User: A tryptophan on a loop of Ribonuclease P protein component 2 lies in the site this nanobody covers.

Target: MRQVSSMEDKPKTLPASLRAKRRYIIFEVVSEKPIDYIELVGAIWRSFLDFLGELKTSELNFWLIKNLYDPKTQRGIIRCSPDQVEYVRAALSLIDQIGETRALIKVNSVTGTIKSAKKKYLGFTDLTDFEK

Starting nanobody: EVQLVESGGGLVKPGGSLRLSCAASGFTIGRAQMFWFRQAPGKEREFVSAINTEGDIEYADSVKGRFTISRDNAKNSLYLQMNSLRAEDTAVYYCVTIYVSGGDVRIYWGQGTLVTVSS

This is the structural model for those sequences.
């Protein structure tokens, strides 16, 4: 039987306001061909492994929010813990190919709430918006 | 060697229910991101649901409120409870993981289990 205090669950004593601090990284994939969600998640994990090595990568906990990934614009939001933001930003900057497709990932901004992230996501201007 | 084996698919009438199971071996599902995907004939693979190592869950909008993902770490198994099934849910359902170990990242797909929703 697993020990409650030492296993994967959060400590039971943390207040709700402190247990789930998150950061949201708003990004866009610029690529020659559309990049599928699962391939993108895999490529990001590959970049972590190449950049950080197996031990640090095993401690990483990021979430590419599927419902906020727009396949037409390839814009999306990654959720991660505050102490992992710089690792995630660095790993994203190192990607130059996903599968056989040349690609790069532009980080627009980082926020502390999903509400702010959605606002910036909706108001974000990027290189693919040639009307401006 | 990572293996994912789905079961529980079958023929069901609209409005019915099915429970899919995915038995995992070669890794601990509690330490991996786990997904359900599906592919209808002639269509691309479609995200259905995901559960991460912290227990956060996401559903595709088309299944939200009708499908429930869960896992049982003791049995090293992932589940998808499907209620209020519709004809458009007809597809092969795949259990998927992204496995990181041994200096490699691999996306593993199970063999799939067929769900047919038909009168």
């Amino acid at each position: 039987m697993r020990q409650v205090s030492s296993m994967e669950d959060k400590p039971k004593t943390l207040p709700a306001s402190l247990r789930a601090k998150r950061r949201y990284i708003i990004f866009e994939v610029v690529s020659e061909k559309p990049i599928d969600y699962i391939e993108l998640v895999g490529a990001i994990w590959r970049s972590f492994l190449d950049f950080l090595g197996e031990l640090k990568t095993s401690e990483l906990n990021f979430w590419l929010i599927k419902n906020l990934y727009d396949p037409k614009t390839q814009r999306g939001i990654i959720r991660c813990s505050p102490d992992q933001v710089e690792y995630v930003r660095a790993a994203l900057s190192l990607i130059d190919q996903i599968g056989e497709t040349r690609a790069l990932i532009k980080v627009n901004s980082v926020t502390g709430t999903i509400k702010s992230a959605k606002k910036k996501y909706l108001g974000f201007t990027d290189l693919t918006d040639f009307e401006k | 060697e990572v293996q994912l084996v789905e079961s529980g698919g079958g023929l069901v009438k609209p409005g019915g229910s099915l429970r899919l199971s995915c038995a995992a071996s070669g890794f601990t599902i509690g330490r991996a991101q786990m997904f359900w995907f599906r592919q209808a004939p002639g269509k691309e693979r479609e995200f259905v649901s995901a559960i991460n190592t912290e227990g956060d869950i996401e559903y595709a909008d088309s299944v939200k409120g009708r499908f429930t993902i869960s896992r049982d770490n003791a049995k090293n198994s992932l589940y998808l409870q499907m209620n209020s099934l519709r004809a458009e849910d007809t597809a092969v359902y795949y259990c998927v993981t992204i496995y990181v170990s041994g200096g490699d990242v691999r996306i593993y797909w199970g063999q799939g289990t067929l769900v047919t929703v038909s009168s």

How do they meet?

Reply: The binder's CDR2 covers that tryptophan, target W63, and sets acidic side chains against target R22 and R79. CDR3 follows the target helix bearing I38, W45 and R46. Numbering is sequential along each chain, and both chains have an E54. Every structure and effect on binding here comes from computation, not experiment.

User: What do I98L and G103K do to the binder?

Reply: Computed binding goes down sharply, so the start remains the parent, the design that further substitutions build on. In CDR3, leucine keeps target V41 and W45 but loses I38 and G42, while lysine gives up backbone hydrogen bonds to target R46 and E54. Either loss could matter.

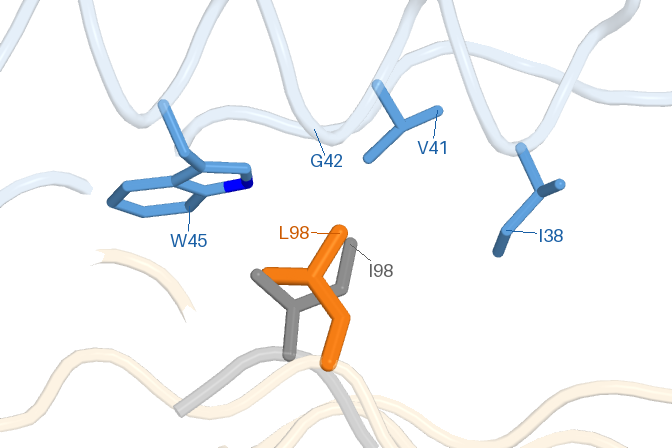
I98L is shown with the old side chain gray, the new one orange, and target I38, V41, G42 and W45 blue. These views use one predicted model apiece and draw its polar contacts as dashes; the discussion ignores those that don't recur across predictions.

User: And I98V with G102R?

Reply: This design scores above the parent and replaces it. Valine, branched near the backbone like isoleucine, retains target I38, V41 and W45, so that shape may suit the helix. R102 preserves the backbone hydrogen bond to target E54. The contacts don't explain the gain.

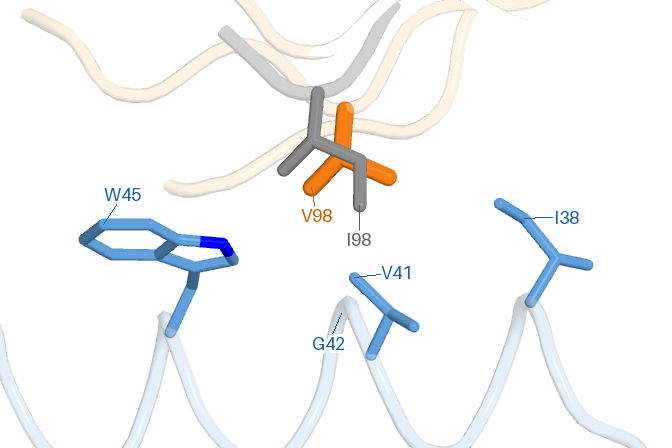
I98V is shown beside target I38, V41, G42 and W45.

User: What about E54L, R102Y and D104Q?

Reply: Predicted binding is far weaker. The parent's residues hydrogen-bond to target N61 and E54 and form a salt bridge with target R46, respectively. The new design cannot be placed reliably, so blaming the removed charges is only an inference.

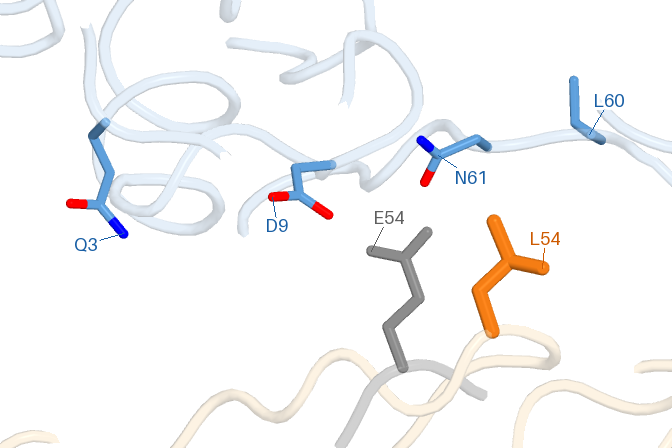
Binder E54L is shown with target L60 and N61.

User: How do G30S and Q33N fare?

Reply: They come out far behind in the prediction. In CDR1, position 30 has no stable contact either way. Q33 hydrogen-bonds to target W45 and the F62 backbone, whereas the shorter asparagine only grazes W45. Binder G103 also loses its bond to target E54.

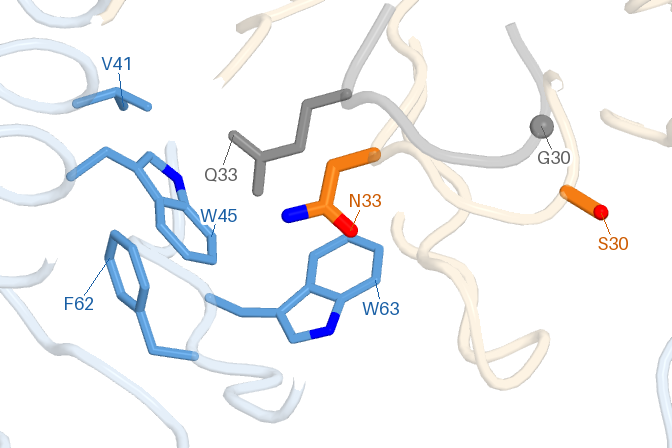
Q33N and G30S are shown with target W45, F62 and W63.

User: What happens with E58M, G103H and V105L?

Reply: Computed binding drops steeply. In CDR2, methionine still rests on target W63 and I65 but cannot reproduce glutamate's hydrogen bonds to W63, N67 and the loop backbone. H103 has no lasting contact, L105 loses target L49, and binder V98 leaves target I38 and V41.

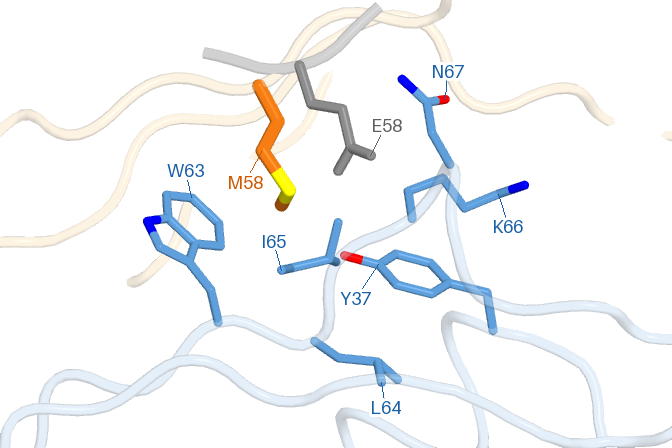
E58M is shown against the target loop from W63 to N67.

User: And Q33N, N52L and G103R?

Reply: The design scores far below the parent. N33 again lacks glutamine's hydrogen bonds, L52 lies on target W63 as asparagine does, and R103 loses the backbone bond to target E54. Binder E58 also slips from target I65 and the K66 backbone, and new salt bridges from CDR2 apparently don't compensate.

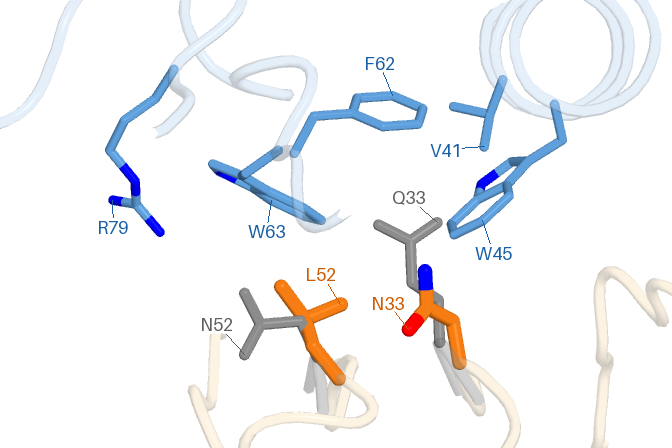
Q33N and N52L are shown with target W45, W63 and R79.

User: What about Q33N, S101G and G103R?

Reply: Predicted binding is about level, and the parent stays. Positions 33 and 103 lose their hydrogen bonds, and 101 remains marginal, but binder R102 gains a salt bridge with target E54, which may offset the losses. Q33N therefore doesn't always bring a large fall.

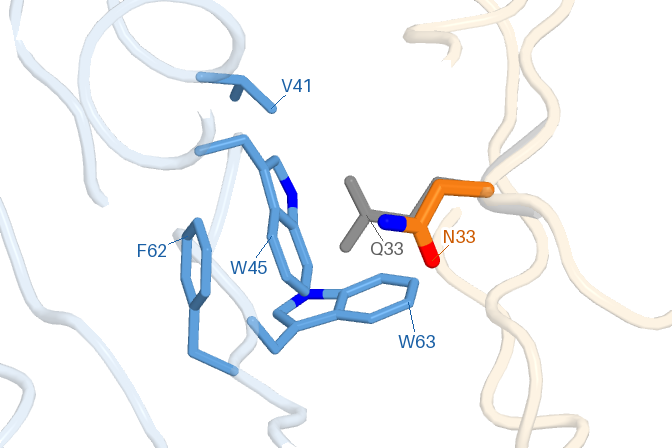
Q33N is shown near target V41, W45, F62 and W63.

User: How about N52L, G103A and I107T?

Reply: Computed binding goes down a long way. Leucine stays against target W63, alanine loses the backbone bond to target E54, and the smaller, polar threonine hardly reaches target I38. Binder V98 also loses target W45, so thinner hydrophobic cover of the helix may contribute.

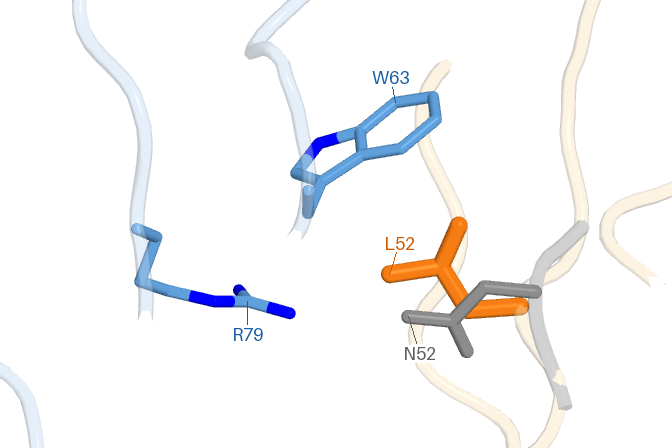
N52L is shown beside target W63 and R79.

User: What do F35W and V105E do?

Reply: The design scores about even with the parent and isn't kept. In CDR1, the larger tryptophan adds a hydrogen bond to target Y37 and reaches V41. E105 trades contact with target W45 and L49 for a salt bridge to R46. Gains and losses may cancel.

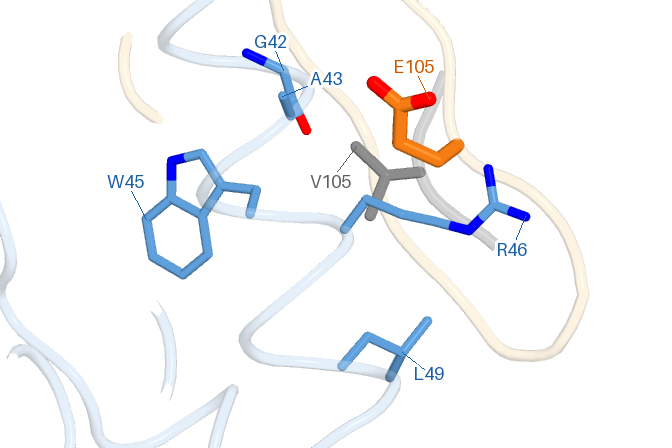
V105E is shown with target G42, W45, R46 and L49.

User: And N52G with G103R?

Reply: This pair comes out ahead in the prediction and is carried forward. Glycine largely withdraws from target W63, which now meets binder Q33. R103 loses the backbone bond to target E54 and merely brushes L49. Extra room around W63 may help, though neither substitution is tested alone.

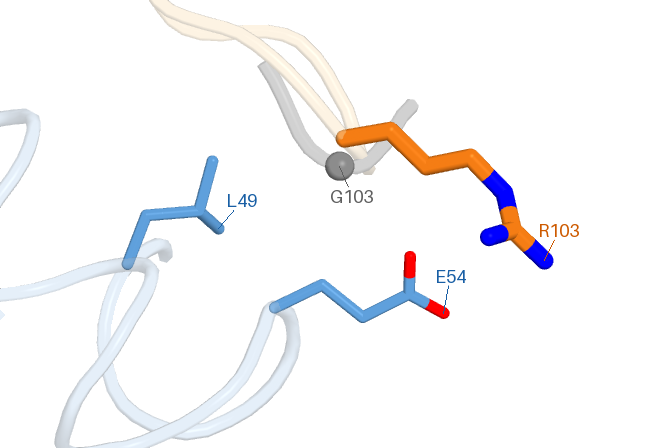
G103R is shown near target L49 and E54.

User: What about G52K and T53L?

Reply: Predicted binding is much weaker. Lysine puts bulk back against target W63, leucine lacks the hydroxyl that threonine offers target N61, and binder Q33 loses its hydrogen bond to target W45. Crowding and lost polar contacts are both plausible causes.

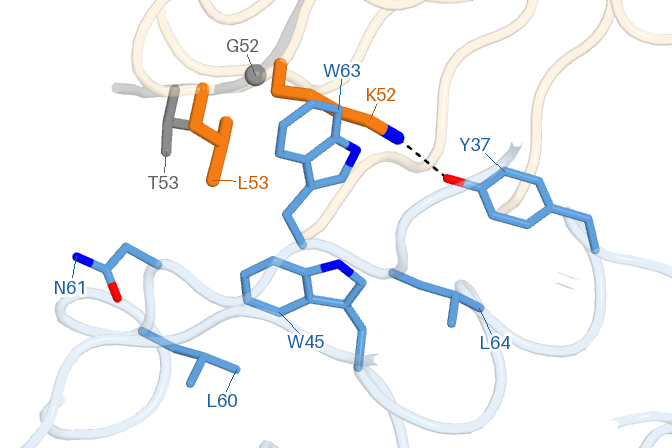
G52K and T53L are shown with target W45, N61 and W63.

User: How do G52N and R102G fare?

Reply: These reversions score below the parent. N52 only skims target N61, W63 and R79, and binder E58 replaces Q33 against W63. G102 gives up arginine's close contact with target E54. The two effects can't be separated.

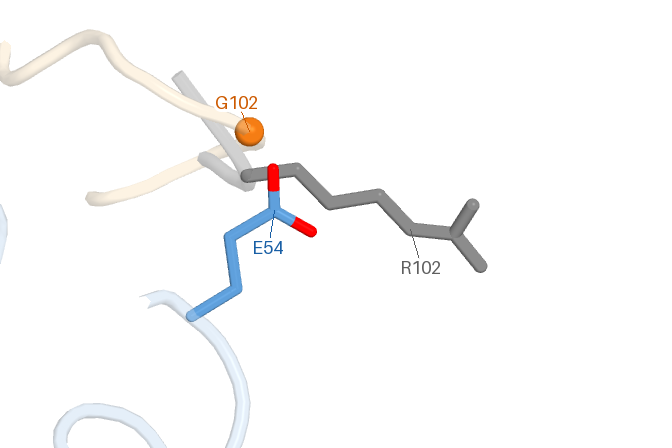
R102G is shown beside target E54.

User: What happens with Q33W, E58S and D104W?

Reply: Computed binding falls heavily. W33 nestles among target V41, W45, F62 and W63 but without glutamine's hydrogen bonds. The short S58 keeps only a bond to target N67, and W104 forfeits the salt bridge with target R46. The whole binder shifts position.

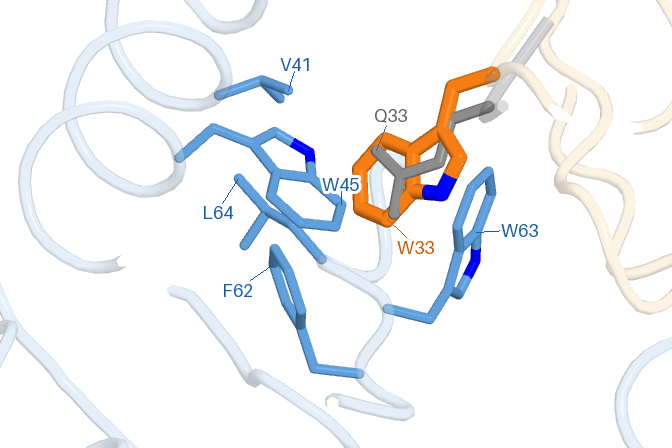
Q33W is shown among target V41, W45, F62 and W63.

User: And E54L, E58Y and R103Y?

Reply: The design comes out far behind in the prediction. L54 loses the salt bridge to target R22 and the hydrogen bond to N61. Y58 abandons the target's K66 and N67 backbone for W63 and R79, while position 103 stays peripheral. The binder shifts, perhaps because those glutamates help hold it in place.

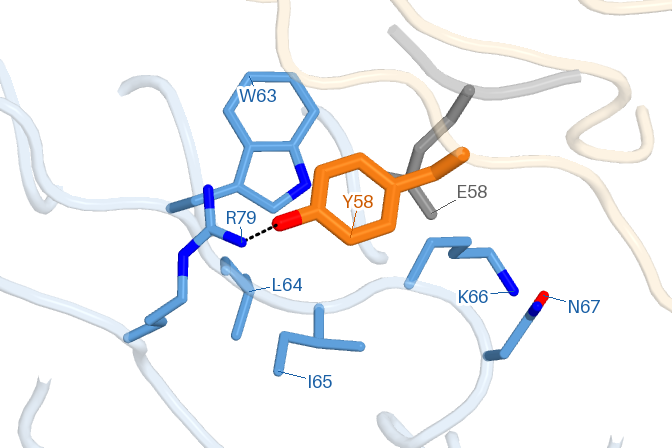
E58Y is shown with target W63, K66, N67 and R79.

User: What about A32Y, I57T and R103K?

Reply: Predicted binding is stronger, making this the parent. Position 32 still has no stable contact, T57 now grazes target W63, and K103 brushes target L49 as arginine does. Binder E58 settles back against W63, while binder Q33 loses its hydrogen bonds. These contacts leave the gain unexplained.

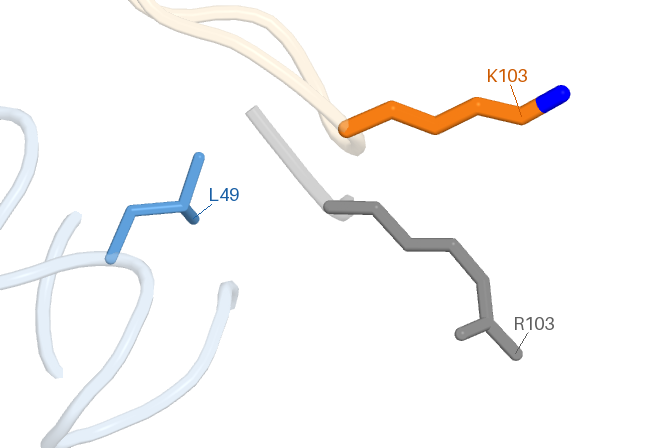
R103K is shown near target L49.

User: Which design is best overall?

Reply: That one, carrying A32Y, N52G, I57T, I98V, G102R and G103K. It scores far above the start, and its interface is predicted with confidence.

Final nanobody: EVQLVESGGGLVKPGGSLRLSCAASGFTIGRYQMFWFRQAPGKEREFVSAIGTEGDTEYADSVKGRFTISRDNAKNSLYLQMNSLRAEDTAVYYCVTVYVSRKDVRIYWGQGTLVTVSS

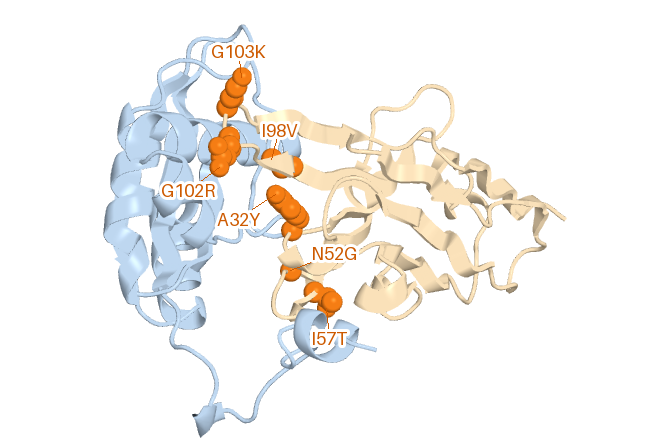
The final complex is shown with the target pale blue, the binder pale orange, and side chains that differ from the start as orange spheres.

User: So what does this target want from a binder?

Reply: Along the target helix from Y37 to L49, the predictions favor hydrophobic cover: aromatic binder F35 and F37, with branched V96, V98, V100, V105 and I107. Designs with leucine at 98 or threonine at 107 fall far behind, though alongside other substitutions.

Around target W63, they favor glycine at binder 52 and glutamate at 58, which hydrogen-bonds to the loop backbone. Every design replacing E58, or placing leucine or lysine at 52, scores far lower.

Elsewhere they favor complementary polar groups: binder E54, D56 and D104 facing target R22, R79 and R46, binder R102 facing target E54, and binder T53 bonding to target N61. Position 103 can carry lysine or arginine with little contact. Because substitutions come in groups, each preference is an inference, but the predictions consistently disfavor crowding position 52 or removing the acids at binder 54, 58 and 104.